User: The target is a helix-turn-helix domain-containing protein from Lactobacillaceae. Where does this 81-residue minibinder sit on it?

Target: MSKYSYEFKLMVVKEWLSGQNSLIELVKKYAINNDHAIREWRDEYLVTGSIGFKNQKTYSADFKMTVLNYLETHSQSEAARYFAVFPSTTIANWLRTYRKFGYNGLKPKPKGRQPTMGRKRIHPLTPEQQELADLKQENYQLKMKVAILEKLKALVDQRTEKNKRQ

Starting binder: SPRPMSPAEERRFYALAAKLRAKLESAGPDNGGLFTKEHVREFLEILLQIIDLGDGKFSPEEMATALEIAELLLPLFASVQ

In silico complex, binder last:
């Protein structure tokens, strides 16, 4: 389907984020059809950690409706990023389908039973095991919060130091 | 080579950075709860606005720092809710 391989898209996005080239320069350098394509590859990479992830997902009709309701107040690109639905034309297709066939058109095609949580029977955690898991998650999130705040400070400092030099 | 930001673009950069800092500080483990997926998605949206503002204007060092923030947010997003 895509004119460009995963590896090529990732290379272009990483080159853009290196700061060596602006978006316009990369469009010209690689003869890409338009800058919208590179921007969408960036969005998918930043939100999901990969590009071309779409073919791995089946979405419920209720989820699709949630995404379409979000479009009442947000752009398609904003919805794609918020719900991690890529490419954003997937959302456009859901909107077209909804306009033609209503809610029933959004239902996934029958494939027998949906993938089921019943096949993933997991022991309930004891209260003590649950408390340990919660503390581990809290500690992890605190470490991540601190790391993100430090990098944000570094970015601001880099900009501020550059501006002082004039 | 990067072109300079206008004074308006500089003000917007600092406003976005301050907004992201404030939202990070107002939620999460040292503020009465854990981050939700909605929190982390909002962080990413602000970061994307910063990255868009910096296109063609950030140095390679600045853009690398912005990407490092994104790479921290990805596993955080996977771990929440």
């Amino acid at each position: 389907m895509s004119k460009y391989s995963y590896e090529f898209k990732l290379m272009v996005v990483k080159e853009w984020l290196s700061g060596q080239n602006s978006l316009i320069e990369l469009v010209k350098k690689y003869a890409i059809n338009n800058d919208h394509a590179i921007r969408e590859w960036r969005d998918e990479y930043l939100v999901t950690g990969s590009i071309g992830f779409k073919n791995q997902k089946t979405y419920s009709a209720d989820f699709k409706m949630t995404v379409l309701n979000y479009l009442e107040t947000h752009s398609q690109s904003e919805a794609a990023r918020y719900f991690a639905v890529f490419p954003s034309t997937t959302i456009a297709n859901w909107l077209r389908t909804y306009r033609k066939f209503g809610y029933n058109g959004l239902k996934p095609k029958p494939k027998g039973r949906q993938p089921t949580m019943g096949r993933k029977r997991i022991h309930p955690l004891t209260p003590e095991q649950q408390e340990l898991a919660d503390l581990k998650q809290e500690n992890y999130q605190l470490k991540m919060k601190v790391a993100i705040l430090e990098k944000l400070k570094a970015l601001v400092d880099q900009r501020t130091e550059k501006n002082k030099r004039q | 080579s990067p072109r300079p930001m206008s004074p308006a673009e500089e003000r917007r950069f600092y406003a976005l950075a301050a907004k992201l800092r404030a939202k990070l500080e107002s939620a999460g483990p040292d503020n009465g709860g854990l981050f939700t997926k909605e929190h982390v998605r909002e962080f990413l949206e602000i970061l994307l606005q910063i990255i868009d503002l910096g296109d063609g204007k950030f140095s390679p060092e600045e853009m690398a720092t912005a990407l490092e923030i994104a790479e921290l947010l990805l596993p955080l997003f996977a771990s929440v809710q």

Expert: The site is mostly helical. One part runs along the target's Gln137 to Asn163, mixing hydrophobic and charged side chains. The rest includes target patches around Trp16, Leu46 and Tyr82. All structures and effects on binding here come from computation, not experiment. Each variant is compared with the baseline, the best design so far.

User: What happens with P29H and E38T?

Expert: The binder's loop residue Pro29 rests against target Glu138, Gln141 and Leu142, while its Glu38, in helix 2, grazes target Tyr82. Predicted binding is essentially unchanged, so the baseline stays. His29 finds no lasting partner and Thr38 remains peripheral, suggesting that the proline's packing is dispensable.

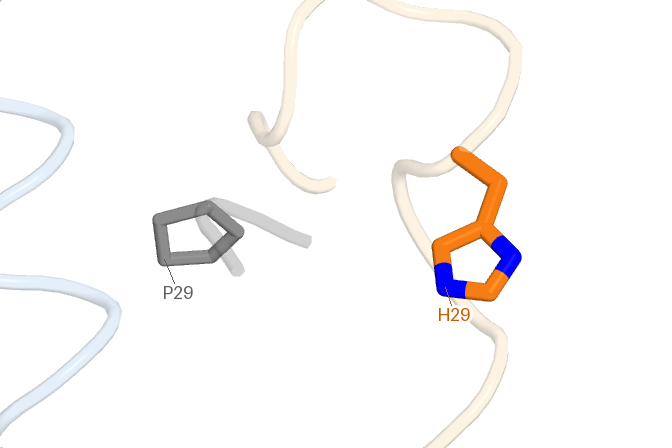
P29H, with the old binder overlaid on the new pose, has no target residue near enough to draw; close-ups show old side chains gray, new ones orange and target residues blue. The close-ups each come from a single predicted structure, whose polar contacts are dashed; the text goes by what most predictions agree on, which may be fewer bonds.

User: And E61R?

Expert: Glu61, in binder helix 3, lies against target Gln158. The predicted effect is neutral, and the mutation is left out. Arginine keeps that contact, so this uncharged partner seems to accept either charge.

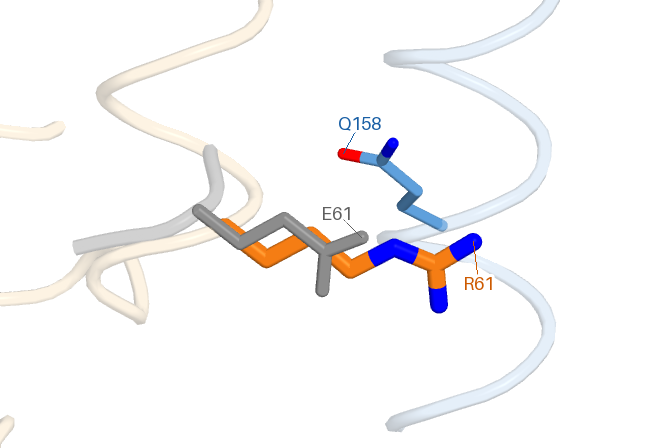
E61R is shown beside target Gln158.

User: What about E38R with A66L?

Expert: Binder Glu38 only brushes target Tyr82, as Ala66 in binder helix 3 does target Leu155. The pair brings a large predicted loss. No reliable pose emerges, so contacts cannot explain it. Leucine might crowd a space suited to alanine, but either mutation could be responsible.

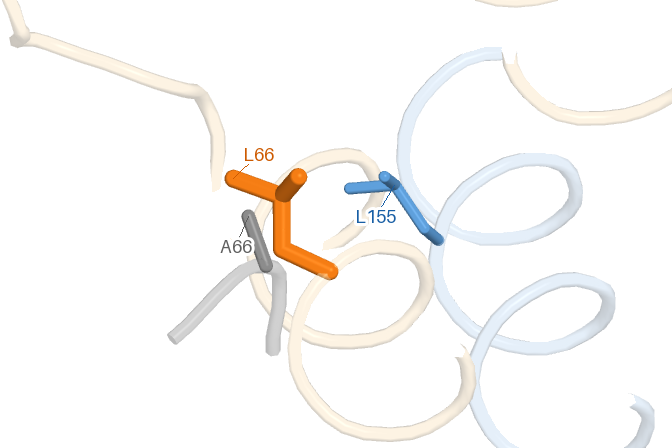
A66L is overlaid on the earlier design's pose, near target Leu155.

User: How do E25W and F58D fare?

Expert: Glu25, in binder helix 1, leans on target Leu149, and the binder's loop residue Phe58 has marginal contact with target Leu155 and Arg159. The predicted effect is strongly negative. The binder cannot be placed with confidence. Phe58 may support the binder's own fold, which aspartate would do poorly, though the bulky tryptophan cannot be excluded.

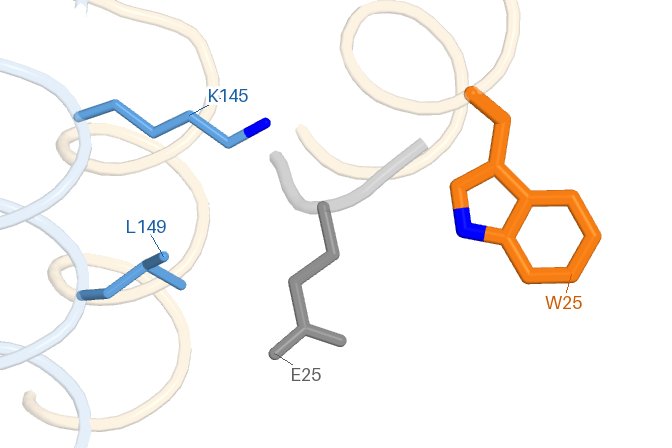
E25W is superimposed on the earlier pose, with target Lys145 and Leu149.

User: What does L74R do?

Expert: Leu74, in binder helix 3, sits against target Leu46 and Val47. The result is a large predicted gain, and L74R enters the baseline. Arg74 hydrogen-bonds to the backbone of target Tyr45 and Leu46 and lies along Val47, Thr48 and Gly49. Binder Met63 also meets target Trp16. A target helix ends here, probably exposing carbonyl oxygens that suit arginine's positive charge and several hydrogen-bond donors.

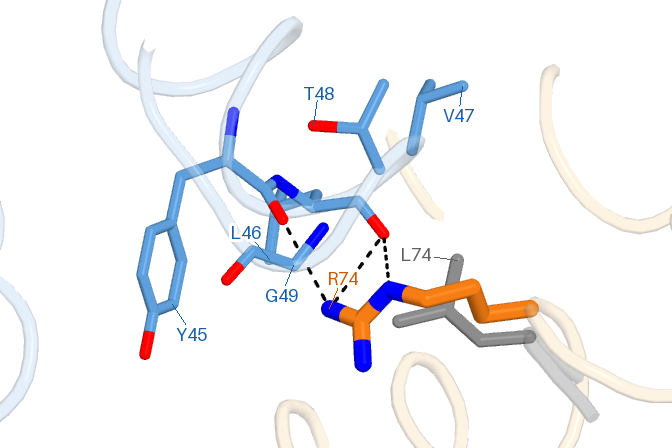
L74R appears with target residues Tyr45 through Gly49.

User: Suppose E25I is combined with R74S?

Expert: Binder Glu25 touches target Leu149, and binder Arg74 holds that helix end. This gives a predicted loss. Ile25 keeps the packing and adds a backbone hydrogen bond to target Lys145, but Ser74 makes only a bond to the backbone of target Val47. Serine's short reach is the likelier cause, although it is not isolated.

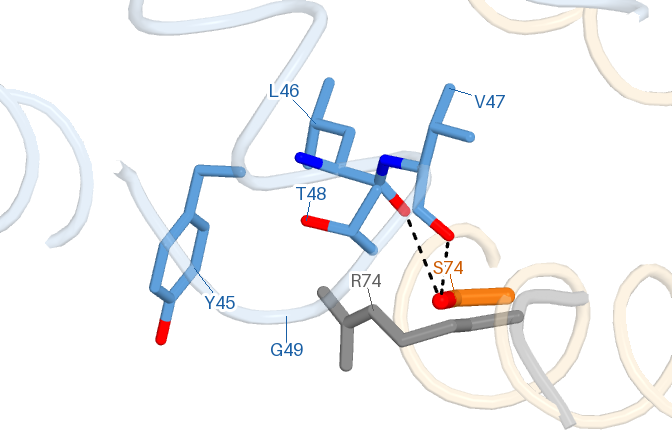
R74S is drawn against the target stretch from Tyr45 to Gly49.

User: How about L44F?

Expert: Leu44, in binder helix 2, scarcely reaches target Val47. The predicted effect is negative, even though phenylalanine now presses on target Leu46 and Val47. Binder Asp55 loses its packing against target Leu23, so the larger ring may disturb the fit elsewhere.

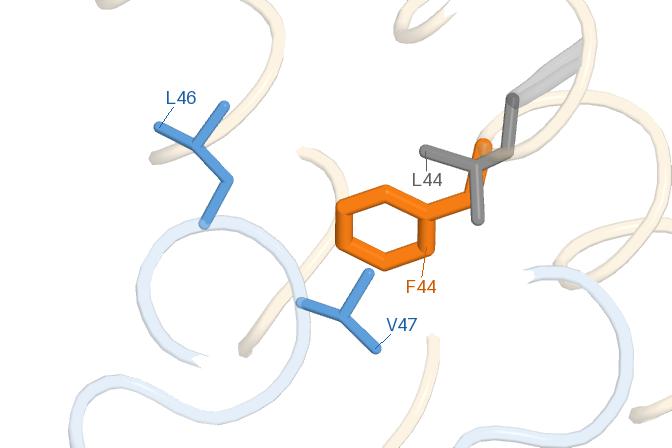
L44F is shown with target Leu46 and Val47.

User: What comes of R41K?

Expert: In the baseline, Arg41 of binder helix 2 hydrogen-bonds to target Tyr70, forms a salt bridge with Glu78 and rests on Tyr82. Lysine produces a predicted loss. It keeps the charge, yet only the Tyr82 contact survives. The missing polar contacts may contribute, though that need not make them indispensable.

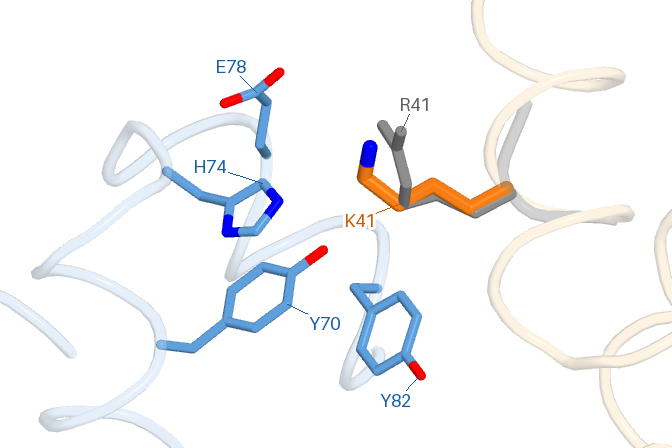
R41K appears among target Tyr70, His74, Glu78 and Tyr82.

User: And E68G together with R74K?

Expert: Glu68, in binder helix 3, packs and forms a salt bridge with target Lys151, while binder Arg74 bonds to the backbone of target Tyr45 and Leu46. A loss is predicted. Both replacements hardly reach the target. Lysine apparently cannot reproduce arginine's hydrogen bonds, but glycine removes a side chain and may loosen the helix, so the cost could be shared.

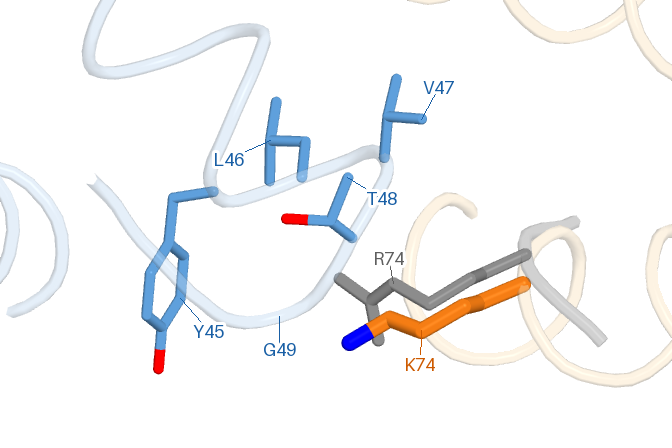
R74K is pictured beside target Tyr45, Leu46, Val47, Thr48 and Gly49.

User: What about R41P plus E68L?

Expert: Binder Arg41 engages target Tyr70, Glu78 and Tyr82, and binder Glu68 pairs with target Lys151. The prediction comes out about level, and neither mutation is kept. Pro41 touches only Tyr82, while Leu68 lies against Lys151 without a salt bridge. Proline gives up the same polar contacts as lysine did, so those alone do not explain the R41K result. Leu68 might compensate, but the pair cannot establish that.

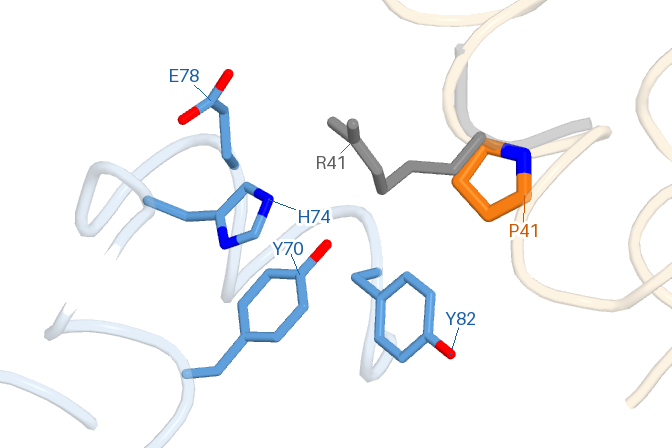
R41P is shown with target Tyr70, His74, Glu78 and Tyr82.

User: What happens with L67D?

Expert: Leu67, in binder helix 3, nestles against target Trp16 and Leu17. The predicted loss is large. The binder adopts a different pose, with Asp67 forming a salt bridge to target Lys153 near the like-charged Asp157. A charge probably fits poorly against the original hydrophobic patch.

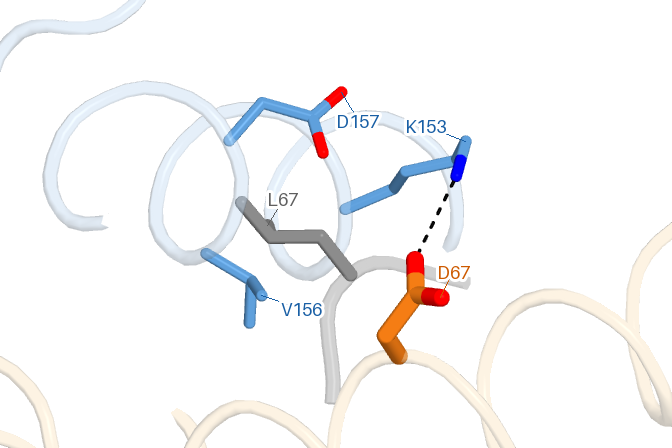
L67D is shown with target Lys153, Val156 and Asp157, the old binder overlaid on the new pose.

User: How do F13Y and L20G compare with the baseline?

Expert: Both lie in binder helix 1, where Phe13 contacts target Leu155, Val156 and Arg159, and Leu20 contacts target Leu152. The predicted effect is positive, so both join L74R in the baseline. Tyr13 hydrogen-bonds to the backbone of Leu155 and stays against Arg159. Gly20 nearly loses Leu152, but binder Phe43 now meets target Ile148 and Leu152. Some contacts go, including binder Glu10's salt bridge to target Arg159. The added hydroxyl may help, or glycine may allow repacking; neither can be credited alone.

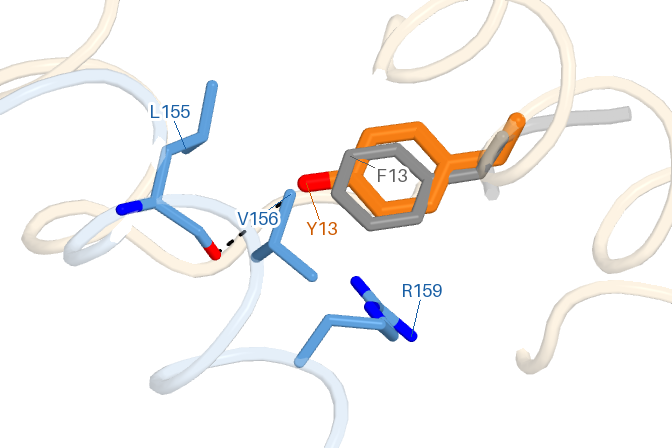
F13Y appears beside target Leu155, Val156 and Arg159.

User: And L67V?

Expert: In this baseline, binder Leu67 only skims target Leu17 and Leu46. There is no appreciable predicted change, and leucine stays. Valine settles against Leu17, suggesting that the position tolerates a smaller hydrophobic side chain much better than aspartate.

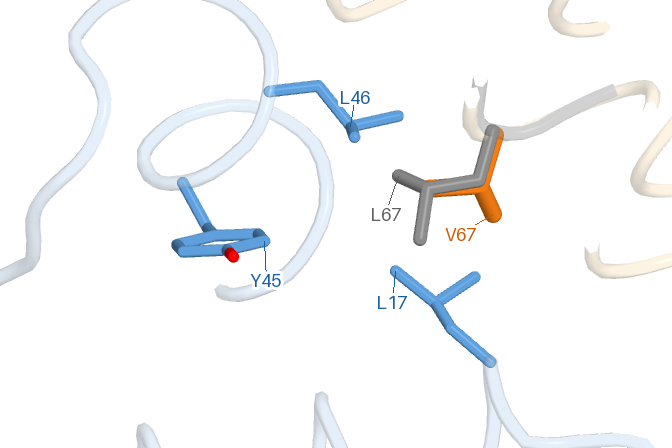
L67V is drawn with target Leu17, Tyr45 and Leu46.

User: What does F77L do?

Expert: Phe77, in binder helix 3, rests against target Tyr82. Replacing it leads to a predicted loss. Leu77 has no persistent target contact, and packing rearranges elsewhere. The aromatic ring likely provides the reach and flat surface needed to meet the tyrosine.

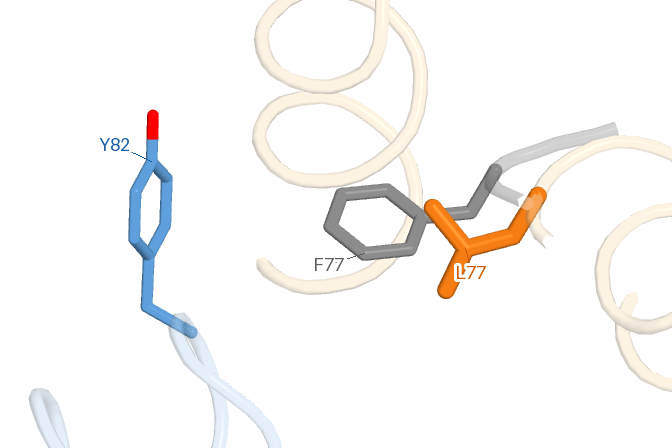
F77L is pictured near target Tyr82.

User: How does E62T fare?

Expert: Glu62, in binder helix 3, lies against target Leu155 and Gln158 and forms salt bridges with Arg159 and Lys162. The predicted effect is sharply negative. Thr62 offers just a hydrogen bond to Gln158. Although binder Glu10 regains its bridge to target Arg159, this basic patch seems to favor a long, acidic side chain at position 62.

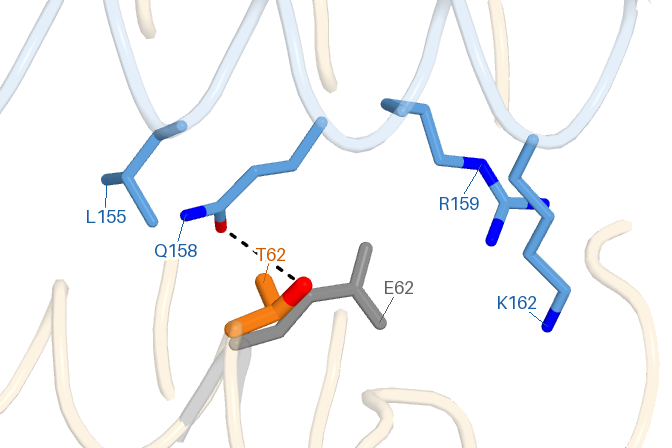
E62T appears with target Leu155, Gln158, Arg159 and Lys162.

User: What about D55Y?

Expert: The binder's loop residue Asp55 fits against target Trp16, Ser22 and Leu23, hydrogen-bonding to Trp16 and the backbone of Leu23. A large predicted loss follows. Tyrosine touches target Trp16, Asn21 and Ser22 but makes neither bond, suggesting that bulk cannot replace this polar fit.

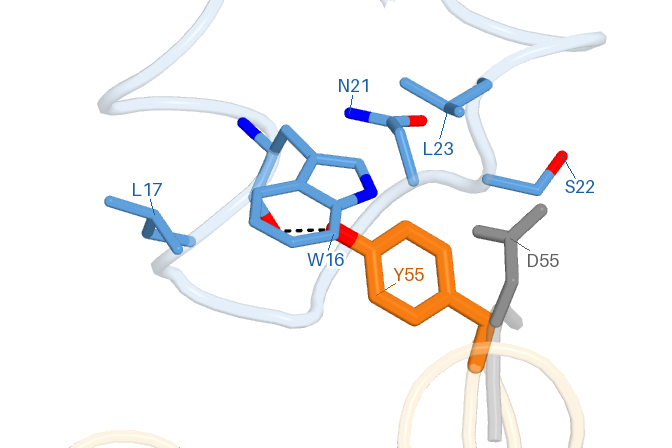
D55Y is shown among target Trp16, Leu17, Asn21, Ser22 and Leu23.

User: And F35Q with A66D?

Expert: Phe35, in a binder loop, lies against target Gln141 and Lys145, with a backbone hydrogen bond to Gln141. Binder Ala66 grazes target Leu155. Together the mutations cause a large predicted loss. The pose shifts: Gln35 hardly meets Lys145, Asp66 bridges to target Arg159, and binder Tyr13 loses its bond to target Leu155. Lost aromatic packing, a larger charged residue at position 66, or both could be responsible.

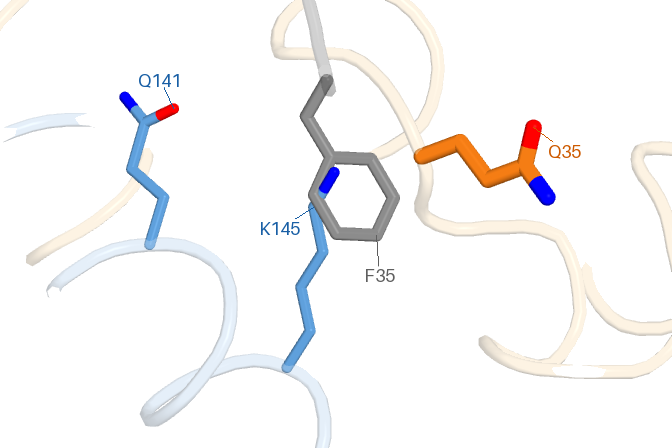
F35Q is drawn beside target Gln141 and Lys145.

User: What is the effect of D55E?

Expert: Binder Asp55 bonds to target Trp16 and the Leu23 backbone while also touching Ser22. The predicted effect is strongly negative. Glutamate keeps the Trp16 contacts but loses Ser22 and Leu23. Since the charge is unchanged, length probably matters: like tyrosine, glutamate misses the backbone bond that aspartate makes.

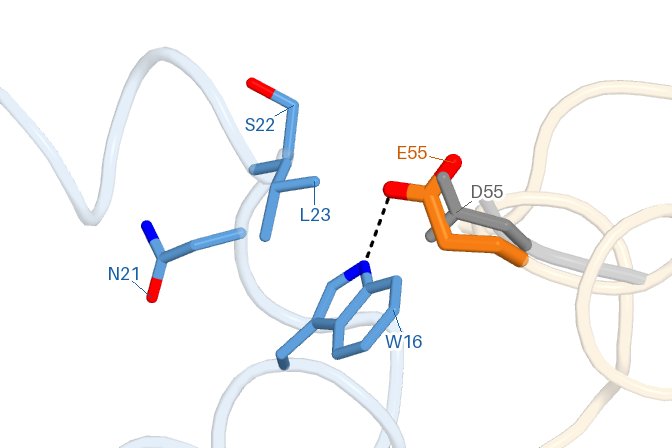
D55E appears with target Trp16, Asn21, Ser22 and Leu23.

User: Which design ranks highest overall?

Expert: The one carrying F13Y, L20G and L74R. It shows a large predicted gain over the start, and its interface is modelled with confidence.

Its sequence: SPRPMSPAEERRYYALAAKGRAKLESAGPDNGGLFTKEHVREFLEILLQIIDLGDGKFSPEEMATALEIAELLRPLFASVQ

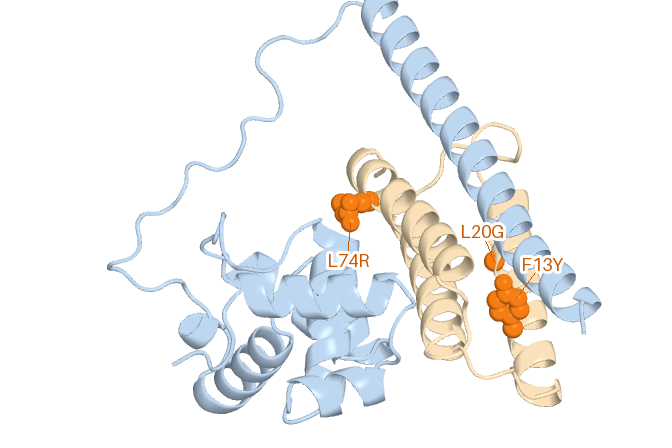
The whole complex shows the target in pale blue and the binder in pale orange, with side chains that differ from the start as orange spheres.

User: So what does this target want from a binder?

Expert: The predictions favor side chains that fit its exposed backbone: arginine at binder position 74 for target Tyr45 and Leu46, and aspartate at 55 for target Leu23 and the neighboring Trp16 side chain. They also favor glutamate at 62, facing target Arg159 and Lys162, and phenylalanine at 77, against target Tyr82. Binder Tyr13 and Gly20 are favored as a pair, and keeping Phe35 looks prudent. Binder Leu24, Phe43, Ile69 and Leu72 cover the hydrophobic surface around target Ile148 and Leu152 in the model, though no variant tests them.

Binder positions 29 and 61 appear tolerant, and 67 accepts leucine or valine. The predictions argue against aspartate at 67, phenylalanine at 44, lysine at 41, longer residues at 55 and, less certainly, enlarging Ala66. At the polar anchors, they favor preserving length and hydrogen-bond geometry as well as charge.